Fitting a helical minibinder to primosomal replication protein N

How does a small helical protein hold a surface that is greasy in one place and polar or charged in the next? That is the problem posed by primosomal replication protein N from Rhodocyclales, a bacterial protein that helps restart stalled DNA replication. The site combines nonpolar strand residues, an exposed aromatic ring, strand edges with backbone groups open to hydrogen bonding, and a loop with positive charge nearby. A binder has to bury the first kind of surface without leaving the others unsatisfied. All structures and outcomes here are computed, not measured: they are what a structure prediction model leads us to expect, and real binding may differ.

The target sequence is: MITERVGDTGTQTIVDNALRITGCLYERDALRMTPARIPVLSFKLRHQSVQRELEVERNVSCELSVMAMGPLAQQLAATPLGVLMVVEGFLTARSLKNQNPVLHVQKYELLAQAQ
The starting binder, a 64-residue minibinder, is: GQGPSDAEKAVVIARAKRQWDANFEQWLASLIETFGPLSDEEIAAYKQAYDELFEEYTADYRAS

Predicted starting complex, target first:
Amino acid sequence: MITERVGDTGTQTIVDNALRITGCLYERDALRMTPARIPVLSFKLRHQSVQRELEVERNVSCELSVMAMGPLAQQLAATPLGVLMVVEGFLTARSLKNQNPVLHVQKYELLAQAQ
Amino acid sequence: GQGPSDAEKAVVIARAKRQWDANFEQWLASLIETFGPLSDEEIAAYKQAYDELFEEYTADYRAS
């Protein structure tokens, strides 16, 4: 029996869109509910680190818009501002016309206090 | 200029919807992995919420 090759059929090919980033929970909107009573939370994640680029260390910082749904949103709405966390998820545009990226949370982990 | 025709909008929205539905399946799988199995009713509620968010996601494009 020959193993089926999916890519040749032009069906759902999943390419990489995974972001794992550490930051502090910063600036959080009020938790809102959809008509289906599913919680949705938008917040900012503030990142600061040292990275290497061509053997040169660079201090880097940015803020990233983040959105969580369901139980994750409920948990994050109750998390104190400033908490350090690792967030994993995928990026998509804020809207079909607004290409600014938003990180949609799949997982997160709260970290011990960082200096 | 002028924006896309209704037919062009429909093609773009349909493509975005296929991606959105795939994202829902991935998100749902992660939720189940984290919090355990969900009932059919809970899954339907999450799907409805995701569809409502899709309408928000496409609203500015539909209006263009």
């Amino acid at each position: 029996m020959i193993t089926e090759r999916v890519g040749d059929t032009g069906t759902q090919t999943i390419v990489d869109n995974a972001l794992r980033i550490t930051g502090c929970l910063y600036e959080r909107d009020a938790l809102r509910m959809t008509p289906a009573r599913i919680p949705v939370l938008s917040f900012k994640l503030r990142h600061q680190s040292v990275q290497r680029e061509l053997e040169v260390e660079r201090n880097v910082s940015c803020e990233l818009s983040v959105m969580a749904m369901g139980p994750l949103a409920q948990q994050l709405a109750a998390t104190p501002l400033g908490v350090l966390m690792v967030v994993e998820g995928f990026l998509t545009a804020r809207s079909l016309k607004n290409q600014n990226p938003v990180l949609h949370v799949q997982k997160y982990e709260l970290l011990a206090q960082a200096q | 200029g002028q924006g896309p025709s209704d037919a062009e909008k429909a093609v773009v929205i349909a493509r975005a919807k296929r991606q959105w539905d795939a994202n829902f399946e991935q998100w749902l799988a992660s939720l189940i992995e984290t919090f355990g199995p969900l009932s059919d009713e809970e899954i339907a509620a999450y799907k409805q919420a995701y569809d409502e968010l899709f309408e928000e996601y496409t609203a500015d494009y539909r209006a263009s």

Two binder helices make most of the starting interface. Helix 1 includes N23, W27, S30, L31 and F35; helix 2 runs along the site from Y46 to Y61. The first parent is this starting design, and a mutant replaces it only when predicted to bind better.

Is it true, as my colleague thinks, that the A49G mutant binds the target more poorly than the parent? A49 is on helix 2, where its small side chain rests against the target's T34 and I38. I would value your opinion.
Prediction: No, binding is comparable, and the parent stays. G49 has only slight contact with T34, A36 and I38, while the binder's L53 gains contact with V40. Alanine has little side chain to lose, which may be why the change costs so little.

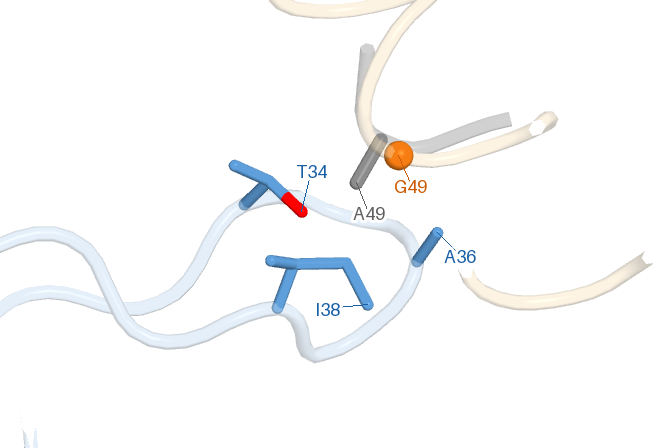
Close-up of A49G, with the old side chain in gray, the new one in orange and the target's T34, A36 and I38 in blue. Each close-up shows one of several predicted models, with close polar atoms joined by dashes; some don't hold up in repeat predictions, and the text doesn't count them.

Can Q26R be regarded as beneficial for engagement of the target? Q26, on helix 1, makes only marginal contact with the target's Q106.
Prediction: Yes, it is beneficial, by a large margin, and this mutant becomes the parent. The side chain of R26 hydrogen-bonds to the backbone of the target's N17 and lies against F90, while the residue's own backbone hydrogen-bonds to Q106. L53 also gains contact with V40. A likely reason is that arginine is long enough to reach a polar partner and an aromatic ring together.

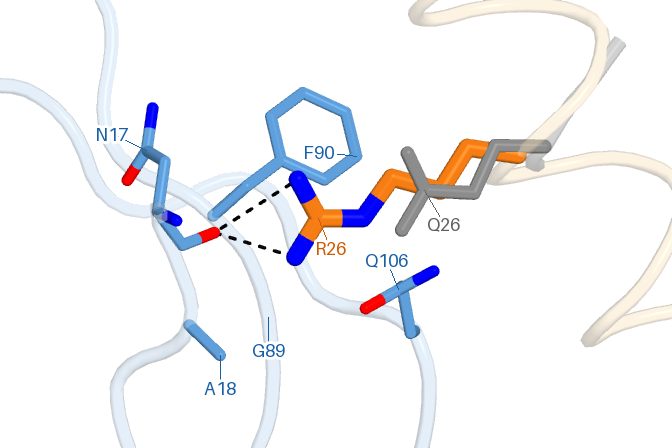
Close-up of Q26R with the target's N17, A18, G89, F90 and Q106.

True or false: L31Q and D60E together make the binder a weaker binder of the target? L31, on helix 1, sits against the target's P71. D60, near the end of helix 2, hydrogen-bonds to S95 and to the backbone of K97, and also packs against K97.
Prediction: False, it becomes a stronger binder, and the double mutant is the new parent. Q31 gives up P71 for a hydrogen bond to the backbone of Q106. E60 keeps its contact with K97 but not the hydrogen bonds. Perhaps a polar side chain suits the strand edge better than leucine does, but the two mutations are not separated, so neither can claim the gain.

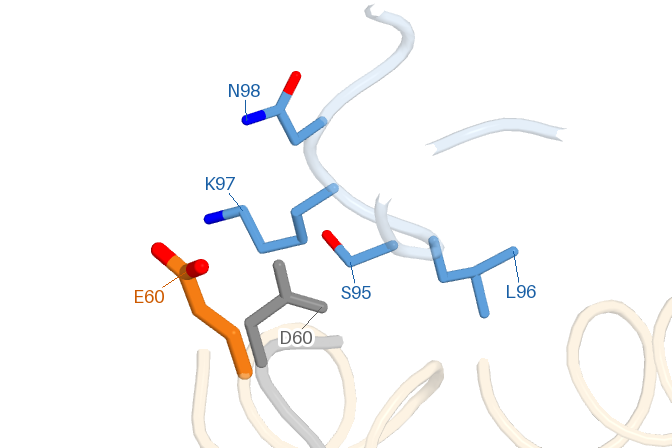
Close-up of D60E with the target's S95, L96, K97 and N98.

If A45I and Y57F were the only differences from the parent, would binding remain the same? A45 touches the target's I38 from helix 2. Y57, further along that helix, packs against A93, R94, S95 and L96, and its backbone hydrogen-bonds with the backbone of L96.
Prediction: Yes, it would remain about the same, and the parent is kept. I45 still meets I38, and F57 keeps every contact listed for Y57. Elsewhere E52 gains A36, while W27 loses a hydrogen bond to the backbone of V105 and L53 loses M67. Both mutations preserve the general character of the side chain, nonpolar at 45 and aromatic at 57, which probably explains the small effect.

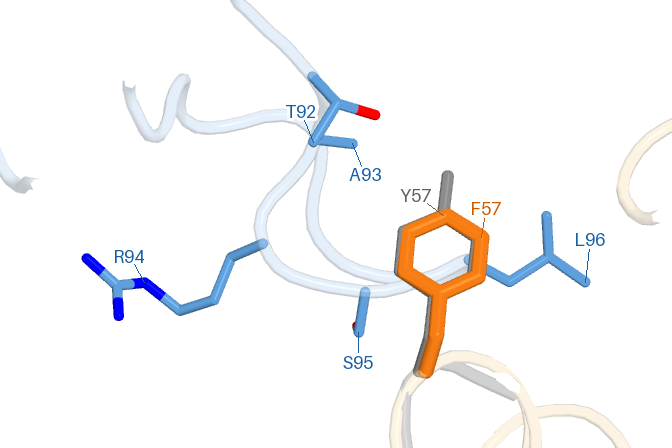
Close-up of Y57F with the target's T92, A93, R94, S95 and L96.

Is it true, as my colleague thinks, that the S30E, Q31M mutant binds the target more poorly than the parent? These helix 1 neighbors both hydrogen-bond through their side chains to the backbone of the target's Q106, and S30 also packs against that residue. I would value your opinion.
Prediction: Yes, your colleague is right, and the loss is large; the parent stays. E30 still touches Q106 and M31 picks up P71, but both side-chain hydrogen bonds are gone. So are the backbone hydrogen bond from R26 to Q106 and the one from W27 to the backbone of V105. L53 trades V40 for M69. The lost polar contacts plausibly outweigh the new nonpolar one, though the two mutations' shares are unknown.

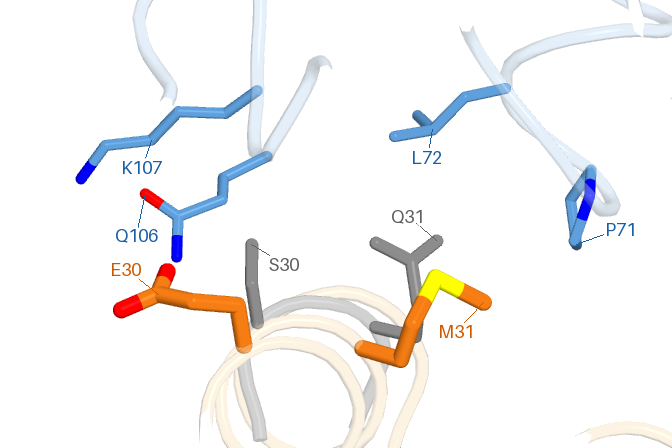
Close-up of S30E and Q31M with the target's P71, L72, Q106 and K107.

Can R26N combined with E52A be regarded as beneficial for engagement of the target? R26 holds the backbone of N17, the ring of F90 and, through its own backbone, Q106. E52, on helix 2, hydrogen-bonds to T34 and to the backbone of A36, and packs against P35.
Prediction: No, it is detrimental, severely so, and the parent stays. The model no longer places the binder with confidence, so there are no new contacts to interpret. Asparagine is shorter than arginine and uncharged, and alanine cannot hydrogen-bond through its side chain; either change, or both, may be responsible.

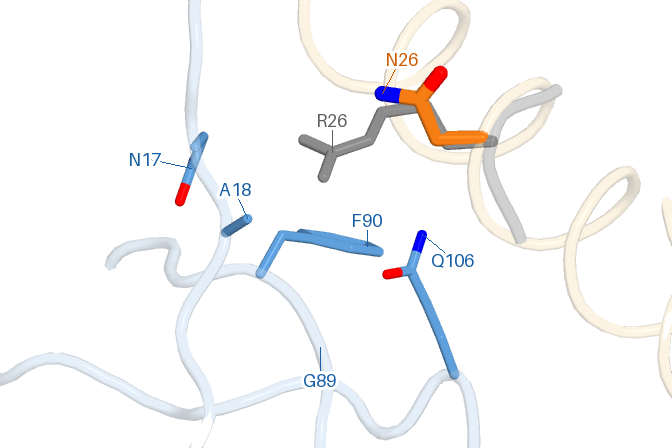
Close-up of R26N with the target's N17, A18, G89, F90 and Q106.

True or false: N23Q and R26Q together make the binder a weaker binder of the target? N23 packs against F90 from helix 1, one turn before R26, which touches the same ring as well as N17 and Q106.
Prediction: True, it becomes weaker, and the parent is retained. Q23 still packs against F90, but Q26 has only faint contact with I14 and Q106, and L53 loses M67. The loss of arginine's reach and charge is a reasonable suspect, although N23Q changes at the same time.

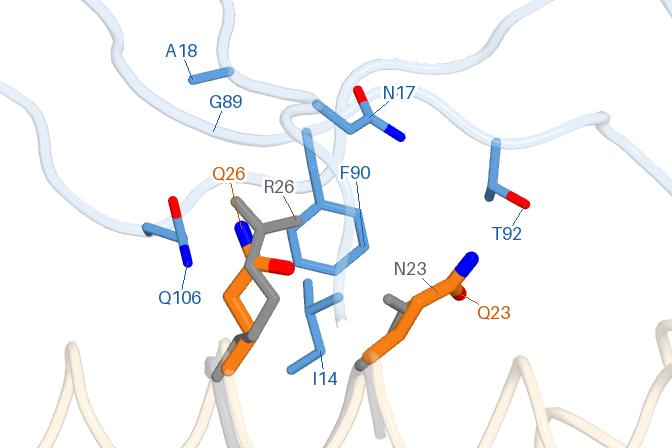
Close-up of N23Q and R26Q with the target's I14, N17, A18, G89, F90, T92 and Q106.

If F35Y and E56R were the only differences from the parent, would binding remain the same? F35, late in helix 1, packs against the target's P71 and L72. E56, on helix 2, forms a salt bridge with R32.
Prediction: No, it would decrease, and by a lot; the parent stays. Y35 keeps L72 but not P71. R56 now sits against R32, like charge beside like charge. E52 turns to form a salt bridge with R32 and loses its hydrogen bond to T34, Y46 gains G70, and L53 loses V40. Charge repulsion is a likely contributor, though F35Y may add to the damage.

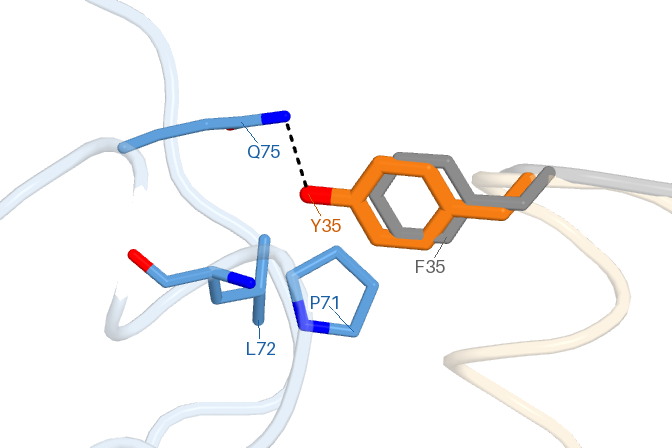
Close-up of F35Y with the target's P71, L72 and Q75.

Is it true, as my colleague thinks, that the Y57D, Y61W mutant binds the target more poorly than the parent? Y57 packs along the loop from A93 to L96, and Y61, one turn later on helix 2, covers L96 and K97. I would value your opinion.
Prediction: Yes, your colleague is right; the drop is large and the parent stays. The predicted placement is too uncertain to yield contacts. A small, charged aspartate is a poor stand-in for an aromatic ring against L96, but the pair does not show what tryptophan does alone.

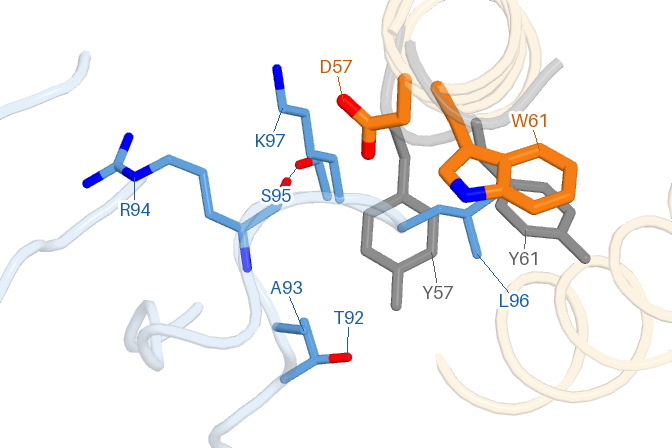
Close-up of Y57D and Y61W with the target's T92, A93, R94, S95, L96 and K97.

Can A49M together with E52D be regarded as beneficial for engagement of the target? A49 touches T34 and I38. E52 hydrogen-bonds to T34 and to the backbone of A36, and packs against P35.
Prediction: Yes, it is beneficial, and this mutant becomes the parent. M49 reaches both I38 and M69, while D52 keeps both hydrogen bonds and packs against T34 as well as P35. L53 gains T34 and M69 but loses M67. Methionine's larger nonpolar surface may help here, but the two mutations share the credit.

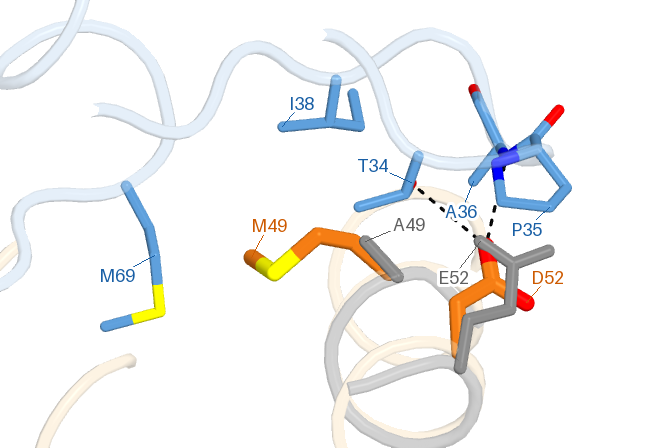
Close-up of A49M and E52D with the target's T34, P35, A36, I38 and M69.

True or false: Q48L and E56D together make the binder a weaker binder of the target? Q48 packs against A36 from helix 2, and E56 holds its salt bridge with R32.
Prediction: True, it becomes much weaker, and the parent stays. No reliable arrangement of the interface emerges. Aspartate keeps the negative charge but is shorter, so it may reach R32 less well; the contribution of Q48L remains unknown.

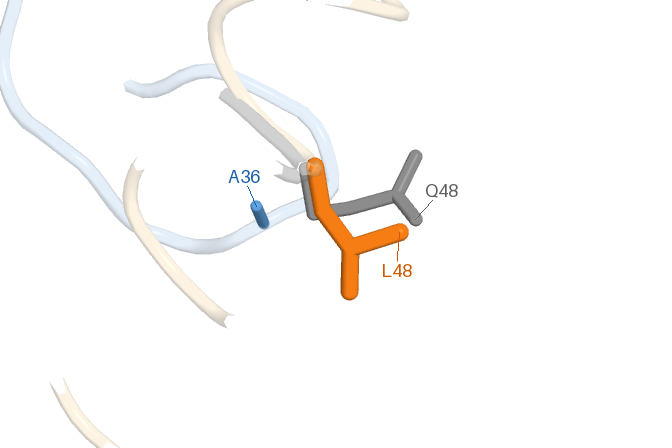
Close-up of Q48L with the target's A36.

If Y61A were the only difference from the parent, would binding remain the same? Y61 packs against the target's L96 and K97 near the end of helix 2.
Prediction: No, it would decrease sharply, and the parent stays. The model cannot settle on a pose. With just one mutation, the loss traces to this position: alanine lacks the broad aromatic surface that covers L96 and K97, which probably matters.

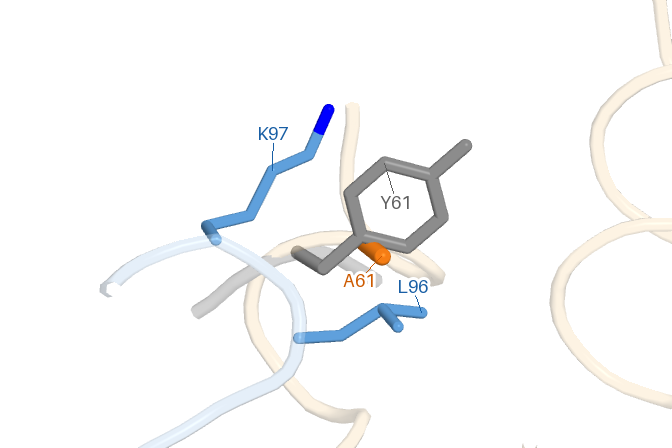
Close-up of Y61A with the target's L96 and K97.

Is it true, as my colleague thinks, that the E56Y mutant binds the target more poorly than the parent? E56 is the partner of R32 in a salt bridge. I would value your opinion.
Prediction: Yes, your colleague is right, and the loss is large; the parent stays. The mutant's interface is not confidently modelled. Tyrosine carries no negative charge to pair with R32, the simplest explanation for a loss that belongs to this mutation alone.

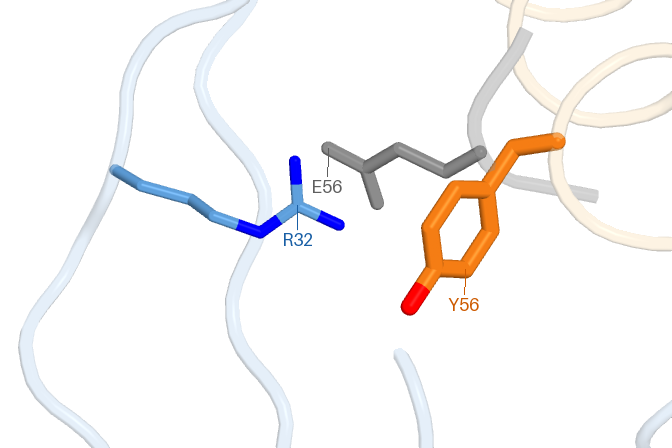
Close-up of E56Y with the target's R32.

Can F35V and T58V together be regarded as beneficial for engagement of the target? F35 packs against P71 and L72, and T58, on helix 2, packs against L96.
Prediction: No, the pair is strongly detrimental, and the parent stays. Contacts cannot be read with any certainty. Valine is nonpolar but much smaller than phenylalanine, so it may cover P71 and L72 poorly; T58V could also contribute.

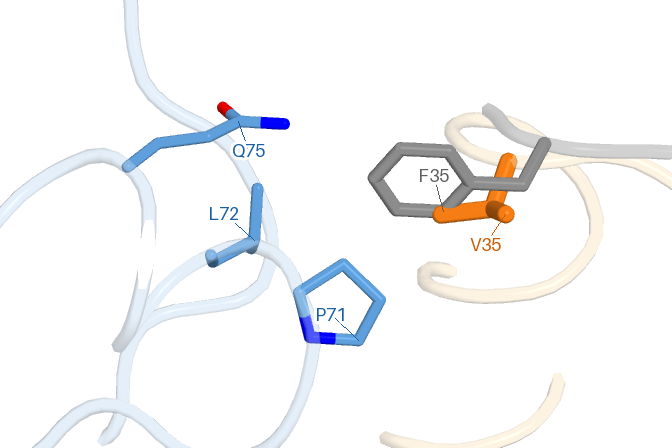
Close-up of F35V with the target's P71, L72 and Q75.

True or false: S30T makes the binder a weaker binder of the target? S30 packs against Q106 and hydrogen-bonds to its backbone.
Prediction: True, it becomes far weaker, and the parent stays. The new side chain has no trustworthy position, so the contacts do not explain the result. Threonine keeps the hydroxyl, so its extra bulk is one possible cause.

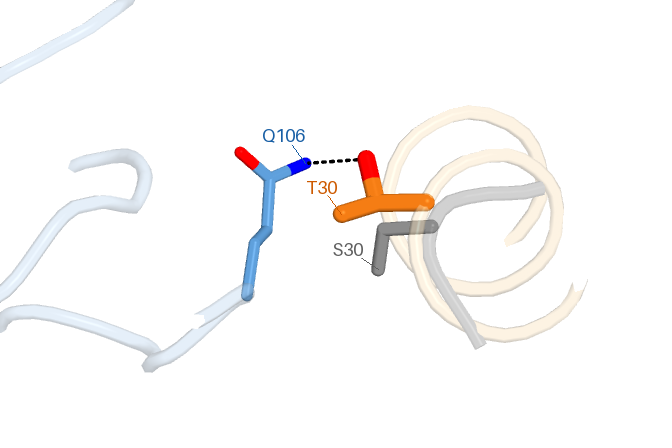
Close-up of S30T with the target's Q106.

If R26Q and Y46M were the only differences from the parent, would binding remain the same? R26 engages N17, F90 and Q106, and Y46, early in helix 2, packs against I38 and P71.
Prediction: No, it would decrease greatly, and the parent stays. The model gives no dependable view of the new contacts. Glutamine lacks arginine's charge and length, and methionine lacks tyrosine's ring; the pair cannot tell us which matters more.

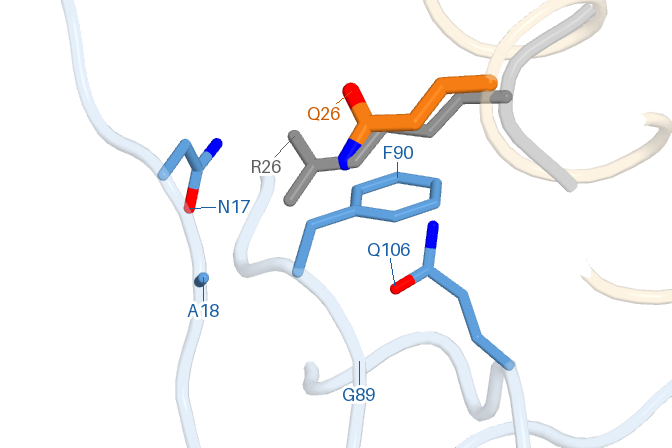
Close-up of R26Q with the target's N17, A18, G89, F90 and Q106.

Which design is the overall best? It is the A49M, E52D mutant, which also carries Q26R, L31Q and D60E. It is predicted to bind far better than the starting design, with a confidently modelled interface.
The final sequence is: GQGPSDAEKAVVIARAKRQWDANFERWLASQIETFGPLSDEEIAAYKQMYDDLFEEYTAEYRAS

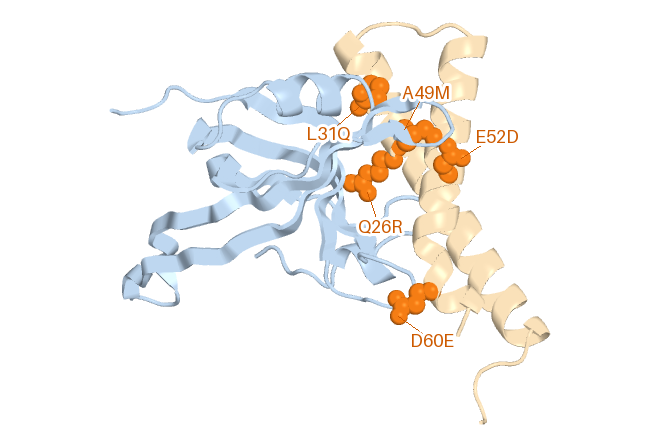
The whole final complex, with the target in pale blue, the binder in pale orange and the side chains that differ from the start as orange spheres.

What, then, does this target want from a binder? The predictions favor arginine at 26, where it meets N17, F90 and Q106; that gain came from a single mutation, and mutants without arginine there fared worse, though always with a second change. They favor a small serine at 30, and polar glutamine at 31 is a reasonable choice beside the backbone of Q106, though never tested alone. On helix 2, they favor a negative charge at 56 to pair with R32, with glutamate the safest length, and an aromatic residue at 57 against the loop, where tyrosine and phenylalanine look equivalent. Tyrosine at 61 should stay, since alanine there is costly. Position 49 tolerates glycine, and methionine joined a favorable pair with aspartate at 52, where an acidic side chain can hydrogen-bond to T34 and A36. Keeping phenylalanine at 35 and tyrosine at 46 is prudent, though their replacements were only tried in pairs. What to avoid is positive charge facing R32, loss of the aromatic cover over L96 and K97, and even small added bulk at 30.